How does a binder grip a surface where small nonpolar side chains and exposed backbone lie among carboxylates? The nonpolar parts need covering, while any polar group that loses its water needs a new partner. That was the problem posed by a site, made mostly of loops, on the enamine deaminase RidA from Actinomycetes.

The target sequence: MTQRRTVASGTEYESFVGYSRAVRTGPYIAVAGTTGAGPDAAAQARDALCRIGIALEEAGASLTDVVRTRMYVTDIALWREVGAVHAEFFGDIRPVTTMVEVSALIAPELMVEIEADAYLDR

The starting design, a 93-residue minibinder: SEAERYLREARENFAFLLRKLEEFADGDLGEVPPEVVDAFEEIKEDYKNAKDAARRAGDEEALERLRALRREYALSEVPEFRDELMEELLRRR

Backbone model:
């Protein structure tokens, strides 16, 4: 029977909504939608991917195990800027990816949110 | 223009938030006032509406101003209180 493990964010919001930072079930790891700090989309994306990396490490994986990313942006015109940061982290890993525009993210300053799936057969 | 109207509204709501942040930082408030949460939500709607209106009109200047407003907001003290604002919003609904 595959054991399910969770990585907590430690916030009251997590309990209210009923979500985890990451969930690992067997070789599969899902990392929740993650935002980052910063004055522009590139800074926010970089911080978000750093935070995803931390969550993956807590689940026993790393960015090299990522097979899929999804990027949600508030302005698709920023795709080159956000895409360049994605390439900075994943240029050699090359997960499948999606980038789409959404009408809003959860706070007004947020320009990008990223989620990731990983698969680790060890 | 329609986009400019939403941008002005967003700027006004942002100024209100900054002023309330100053009061919040001076005191250890146990509850975020409802009007602060309302302004937080209104800014999100204003940004969405400004973007939509600017695109319909081909108003690239308004789109650039929207990006500048998001940057100004992101550099302010407001993001430090994002978790508190979101927690209060969820409690009320």
């Amino acid at each position: 029977m595959t054991q399910r493990r969770t990585v907590a964010s430690g916030t009251e919001y997590e309990s209210f909504v009923g979500y985890s930072r990451a969930v690992r079930t067997g070789p599969y790891i899902a990392v929740a939608g993650t935002t980052g700090a910063g004055p522009d989309a590139a800074a926010q994306a970089r911080d978000a991917l750093c935070r995803i990396g931390i969550a993956l490490e807590e689940a026993g994986a790393s960015l090299t195990d990522v097979v899929r990313t999804r990027m949600y942006v508030t302005d698709i015109a920023l795709w080159r800027e956000v895409g360049a940061v994605h390439a900075e982290f994943f240029g050699d890993i090359r997960p499948v990816t999606t980038m789409v525009e959404v009408s809003a993210l959860i706070a007004p300053e947020l320009m990008v949110e990223i989620e990731a799936d990983a698969y680790l057969d060890r | 223009s329609e986009a400019e109207r939403y941008l002005r509204e967003a700027r006004e709501n942002f100024a209100f938030l900054l002023r309330k942040l100053e009061e919040f930082a001076d005191g250890d408030l146990g509850e975020v006032p409802p009007e602060v949460v309302d302004a937080f939500e209104e800014i999100k709607e204003d940004y969405k509406n400004a973007k939509d209106a600017a695109r319909r009109a081909g108003d690239e200047e308004a789109l650039e101003r929207l990006r500048a407003l998001r940057r100004e907001y992101a550099l302010s003290e407001v993001p430090e209180f994002r978790d508190e604002l979101m927690e209060e919003l969820l409690r009320r609904r």

Helix 2 of the binder laid F40, I43, K44 and Y47 against the target loop around P108, and reached the target's E101 with K51 and R55. Helix 3 spanned the target's D75, E109 and P39, and helix 4 ran from E109 across to the target's E12, Y13 and F16. Each mutant was made from the current lead, initially this design, and compared with it. All structures and effects on binding described here came from computation, not from experiment.

The first mutant, E87K on helix 4, ranked about level with the start. The binder's glutamate had rested against the target's E12 and Y13, putting like charges close together, and lysine formed a salt bridge with E12 instead. The Y13 contact disappeared, however, and an ion pair near solvent may have been worth little.

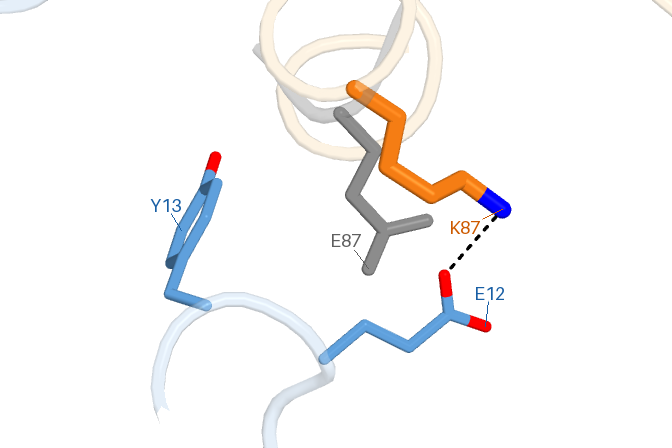
E87K beside the target's E12 and Y13, with the old side chain in gray, the new one in orange and target residues in blue. The close-ups each come from a single predicted structure, whose polar contacts are dashed; the text goes by what most predictions agree on, which may be fewer bonds.

K51R, on helix 2, ranked far lower. Lysine had paired with the target's E101 while hydrogen bonding to the backbone of T74 and V102; with arginine, the binder could not be placed reliably. Since the charge was unchanged, the likely problem was shape: a broad, flat guanidinium may not fit where a compact ammonium group did.

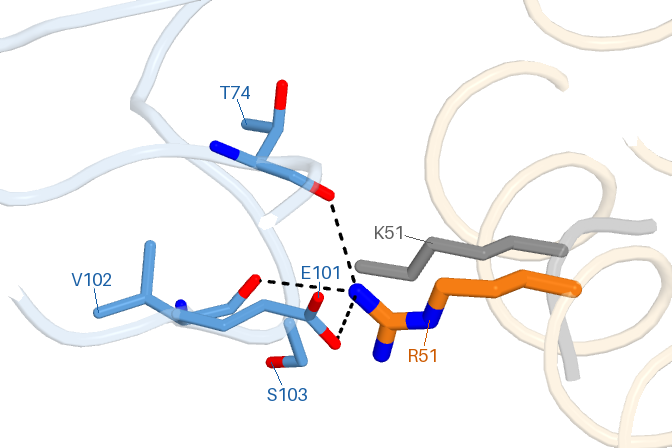
K51R with the target's T74, E101, V102 and S103.

Combining R55Y on helix 2 with R67Y on helix 3 put the design far lower in the ranking. Both arginines had formed salt bridges with the target's D75, and R55 with E101 as well. The tyrosines still touched D75 and hydrogen bonded to it, which suggests that neutral donors were a poor substitute for positive charge at this acidic patch.

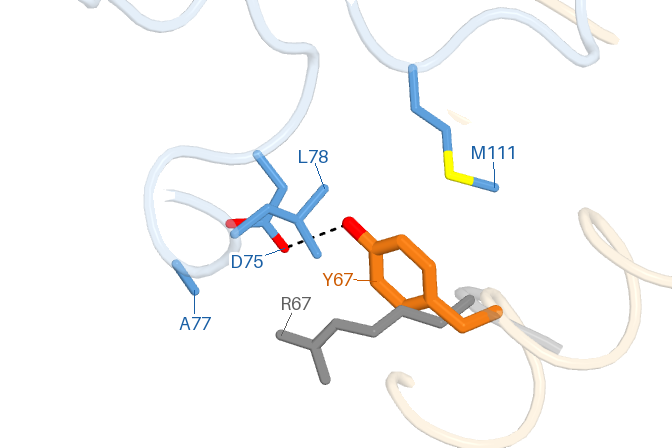
R67Y near the target's D75, A77, L78 and M111.

The helix 4 mutant carrying M86Y and E87R ranked lower than the current lead. Methionine had nestled against the target's Y13 and I106, whereas tyrosine only grazed Y13, and the new arginine hardly reached E12. On helix 3, R71 also lost the target's P39 and A74 lost E109, so the cost may have included a shift in how the binder sat.

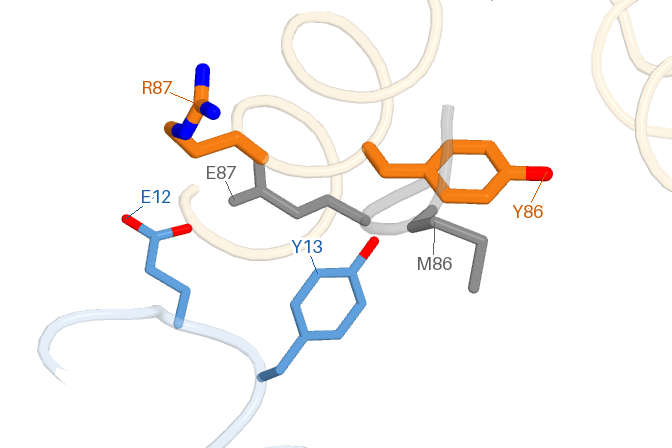
E87R and M86Y by the target's E12 and Y13, with the old binder laid onto the new pose.

F40L and R55W, both on helix 2, together ranked far lower. F40 had covered the target's A107 and P108, and R55 had bridged D75 and E101. The mutant had no dependable binding pose. Either the loss of the ring or the replacement of a charge by a bulky indole could have been responsible.

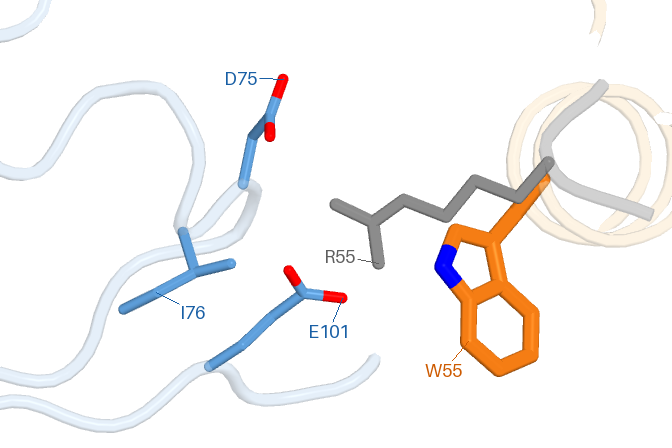
R55W by the target's D75, I76 and E101, with the variant laid onto the earlier design's pose.

Y73M, on helix 3, ranked higher and became the current lead. Methionine lay against the same target residues as tyrosine had, P108 and E109. Elsewhere, the binder's R70 gained contact with the target's T74, and its D83 with Y13. A slimmer, more flexible side chain perhaps let the helices settle more comfortably on the target.

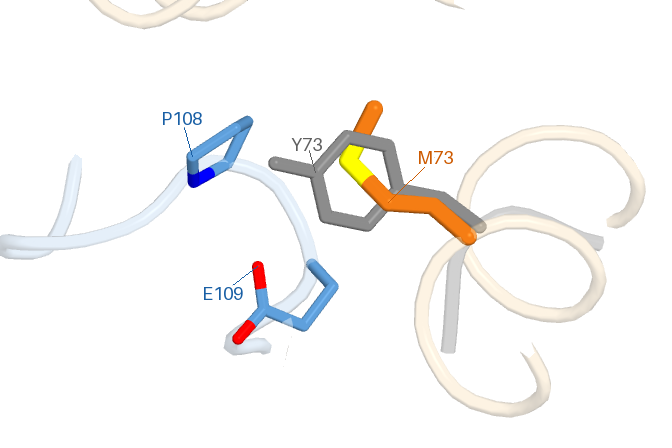
Y73M with the target's P108 and E109.

The helix 3 pair R71W and M73W ranked far lower. R71 had leaned on the target's P39 and formed a salt bridge with D40, while M73 had sat against P108 and E109. No convincing complex emerged with the tryptophans. Crowding against these loops was a plausible cause, though neither mutation was tried alone.

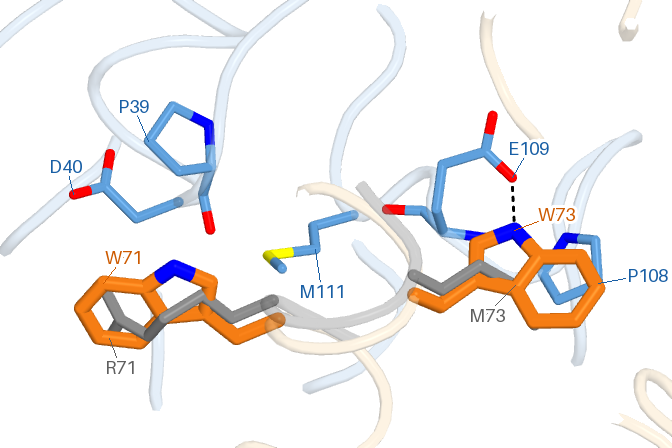
R71W and M73W among the target's P39, D40, P108, E109 and M111.

With F40Y and Y47F, which in effect moved a hydroxyl along helix 2, the design ranked higher, and both mutations were carried forward. Y40 kept the ring's contacts with the target's A107 and P108 and added a hydrogen bond to E109, while F47 covered P108 as tyrosine had. Nearby, the binder's R70 gained contact with E109 as its A74 and P79 drew away, and its R71 left the target's P39. The new hydrogen bond was an appealing explanation, but Y47F may also have contributed.

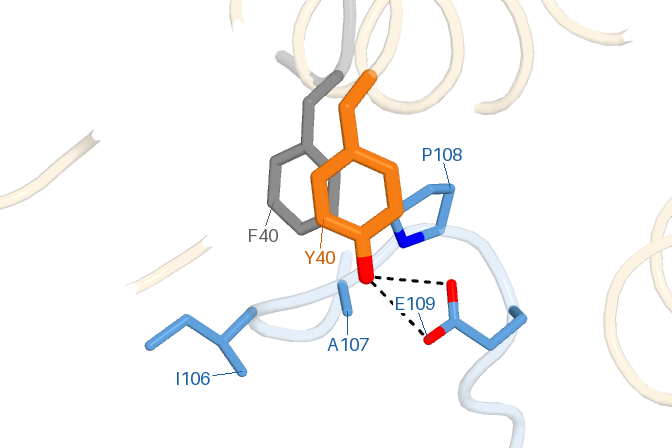
F40Y alongside the target's I106, A107, P108 and E109.

R70T on helix 3, paired with R82V on helix 4, ranked far lower. Threonine stayed against the target's E109 and M111 but lacked the arginine's contact with T74 and its hydrogen bond to the P108 backbone. Valine merely brushed E109, where R82 had formed a salt bridge and also touched A107 and L110. The binder's Y40 and K51 lost some packing too. These short, branched side chains probably lacked the necessary reach.

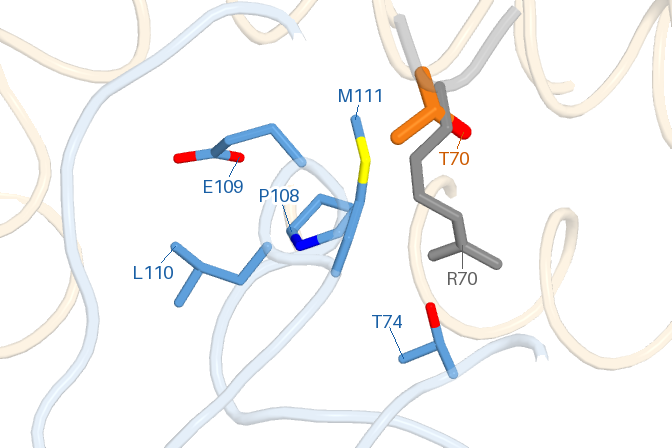
R70T with the target's T74, P108, E109, L110 and M111.

A mutant joining R70K to the helix 4 mutation P79R also ranked far lower. Lysine touched the target's M111 and hydrogen bonded to T74, but no longer to the P108 backbone. Proline had skimmed the target's E109, and its replacement found no lasting partner. Both mutants at position 70 had thus lost the same backbone bond, hinting that it mattered, although each carried a second mutation.

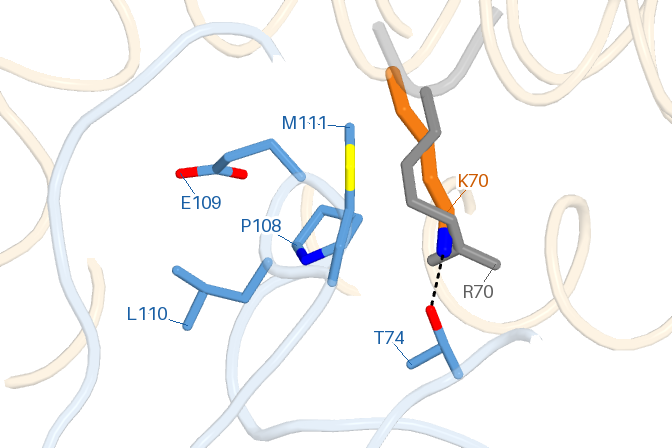
R70K with the target's T74, P108, E109, L110 and M111.

L75A on helix 3 and E87Y on helix 4 together ranked higher, and this mutant took over as the current lead. Alanine preserved leucine's contact with the target's P39 using less bulk. Tyrosine rested against the target's E12, where glutamate had brought a like charge. Because E87K had removed that repulsion without benefit, charge relief alone seemed an unlikely explanation; the ring's packing, the smaller residue at 75, or both may have helped.

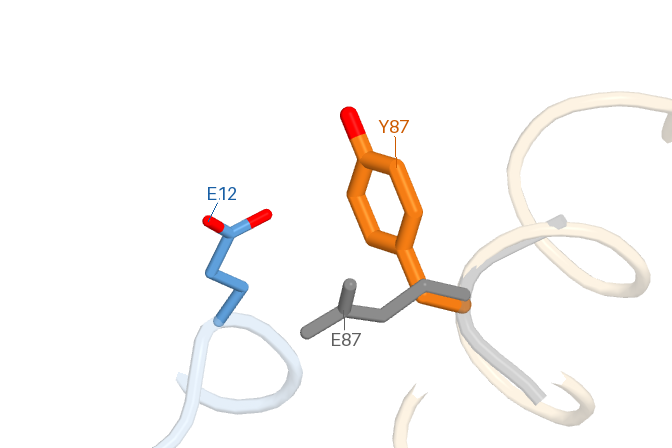
E87Y next to the target's E12.

On helix 2, K48S with K51N ranked lower. K48 had lain against the target's S103, which serine scarcely reached. Asparagine at 51 gave up the salt bridge to E101 and the hydrogen bonds to the T74 and V102 backbone, leaving only a faint touch on E101. That looked like the larger loss, though the pairing could not establish it.

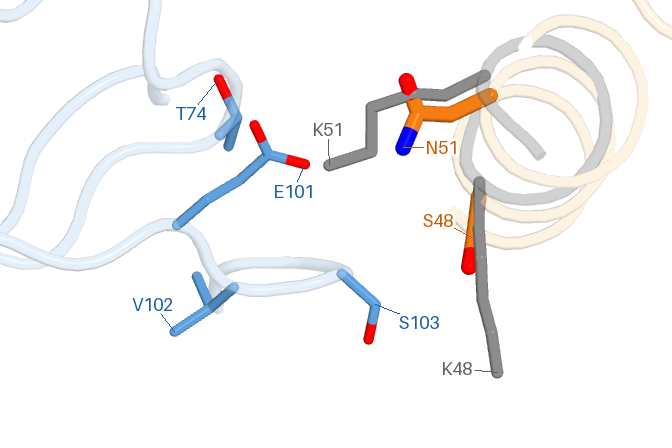
K51N and K48S near the target's T74, E101, V102 and S103.

M86T, on helix 4, left the ranking essentially unchanged, and the current lead stayed. Threonine made only glancing contact with the target's Y13 and I106, where methionine had packed. That packing apparently contributed little, so its loss alone probably did not explain the earlier result for M86Y with E87R.

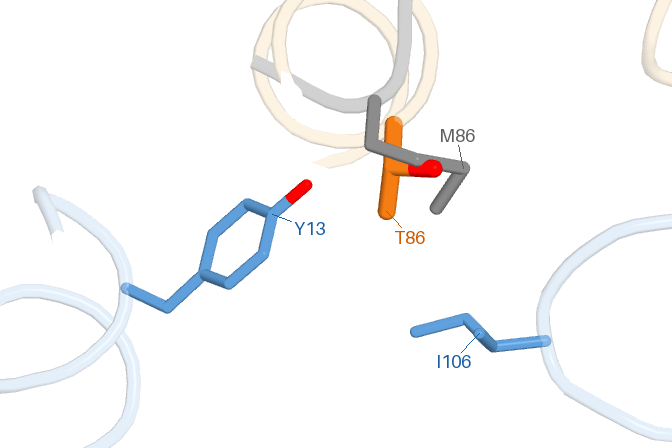
M86T with the target's Y13 and I106.

The helix 4 mutations D83E and R91Q ranked on a par with the current lead and were not kept. Position 83 traded a marginal contact with the target's Y13 for one with T11, and position 91 grazed F16 with either side chain. Both seemed too peripheral to matter much.

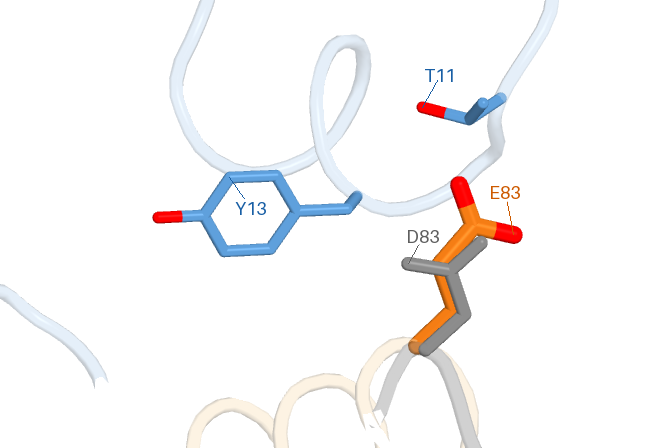
D83E near the target's T11 and Y13.

I43W on helix 2 plus A74M on helix 3 ranked far lower. Isoleucine had sat against the target's P108 and alanine against P39, and once both were enlarged the binder's position became uncertain. Proline rings are rigid, so there may have been little room for extra atoms at one or both spots.

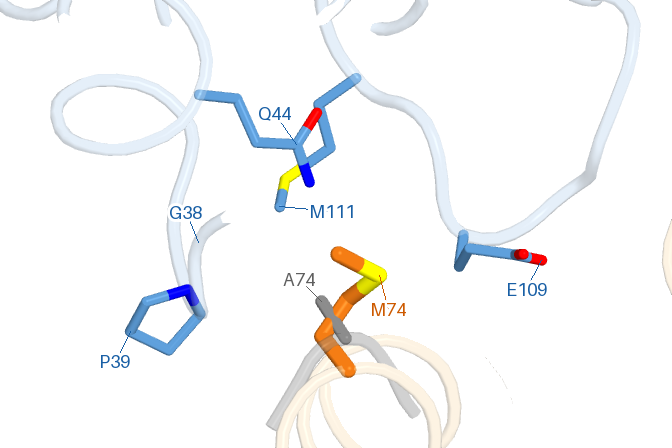
A74M among the target's G38, P39, Q44, E109 and M111.

K48V made no real difference to the ranking, so lysine was retained. It had packed against the target's S103, whereas valine only skimmed S103 and A104. Neither length nor charge appeared important here, which pointed further toward K51N as the costly half of its pairing with K48S.

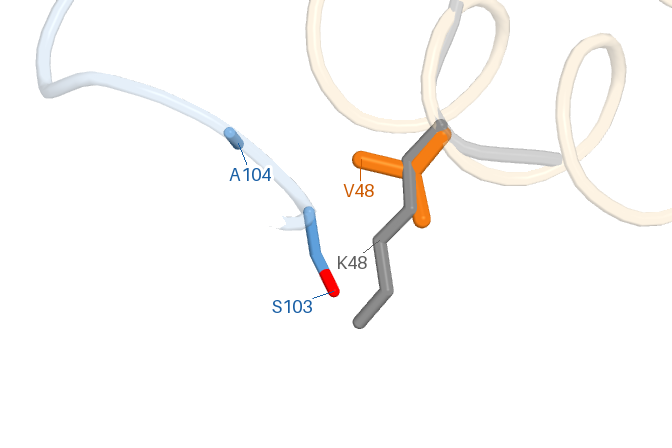
K48V beside the target's S103 and A104.

The combination of A74F and R82I ranked far lower. A74 had touched the target's P39, while R82 had paired with E109 and lain along A107 and L110. The mutant could not be positioned with any confidence. As with A74M, a larger residue at 74 may have collided with the target, but the branched, uncharged isoleucine at 82 was also a suspect.

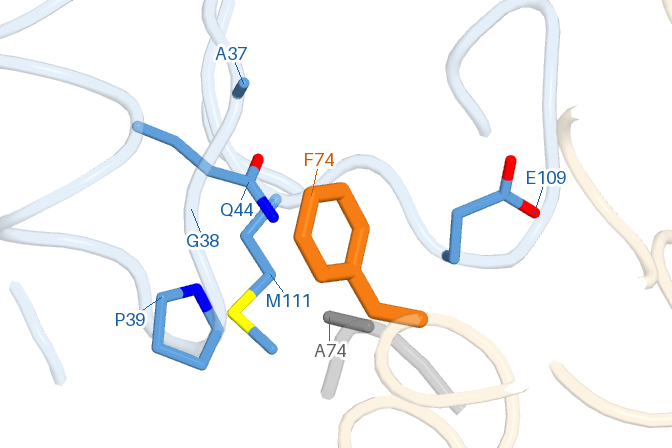
A74F among the target's A37, G38, P39, Q44, E109 and M111.

K48T with R82K ranked about the same as the current lead and was set aside. Threonine replaced lysine's packing on the target's S103 with a hydrogen bond to its backbone. K82 held on to the target's A107 but lost L110 and the E109 salt bridge. Unless the mutations offset each other, that bridge was dispensable when a long, positive side chain remained.

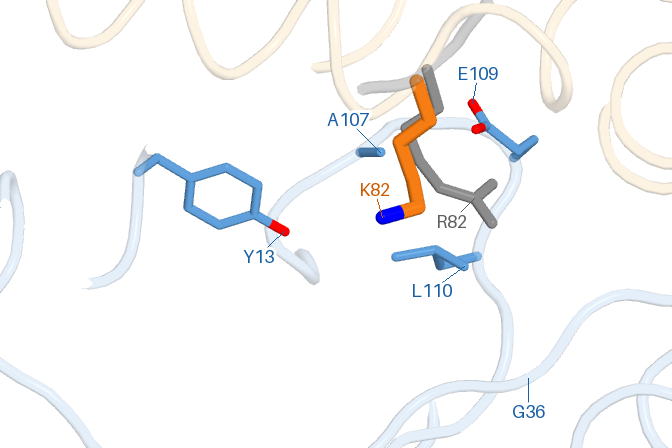
R82K with the target's Y13, G36, A107, E109 and L110.

K51D ranked lower. In place of lysine's salt bridge and backbone hydrogen bonds, aspartate set a negative charge near the target's E101. Taken with arginine and asparagine, it suggested that this spot suited lysine's particular mix of length, charge and compact tip. The contacts did not explain why reversing the charge cost less than arginine had in the starting design.

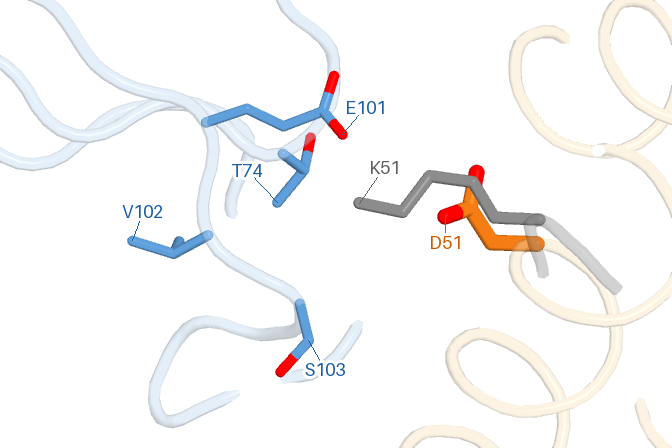
K51D with the target's T74, E101, V102 and S103.

The best design overall carried F40Y, Y47F, Y73M, L75A and E87Y. It ranked far higher than the start, and its interface was predicted with confidence.

Its sequence: SEAERYLREARENFAFLLRKLEEFADGDLGEVPPEVVDAYEEIKEDFKNAKDAARRAGDEEALERLRALRREMAASEVPEFRDELMYELLRRR

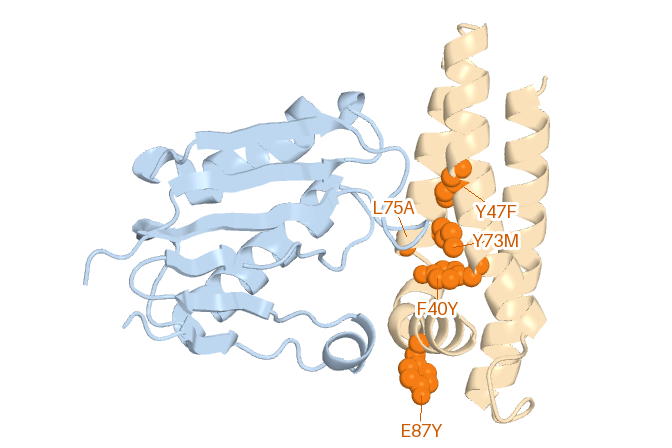
The whole final complex, with the target in pale blue, the binder in pale orange and side chains that differ from the start as orange spheres.

The predictions favored a binder that wrapped the target's P108 in nonpolar side chains and met the neighboring acids and backbone with well-placed donors. Binder positions 40, 43, 47 and 73 supplied the wrapping, with methionine preferred to tyrosine at 73 and a tyrosine at 40 also reaching the target's E109. Lysine at 51 was the clearest preference, tying the target's E101 to the T74 and V102 backbone. On the evidence of paired mutations, the predictions also favored arginines at 55 and 67 beside the target's D75, arginine at 70 for the P108 backbone, and a long, positive residue at 82. Alanines at 74 and 75 suited the surface at the target's P39, and tyrosine at 87 was at home against E12.

Binder positions 48, 83 and 91 tolerated the changes made when K51 was left intact, and 86 accepted threonine. The things to avoid, by these predictions, were replacing K51, stripping the positive charge that faced the target's D75, shortening 70 and 82 together, and forcing bulky side chains against the target's P39 and P108.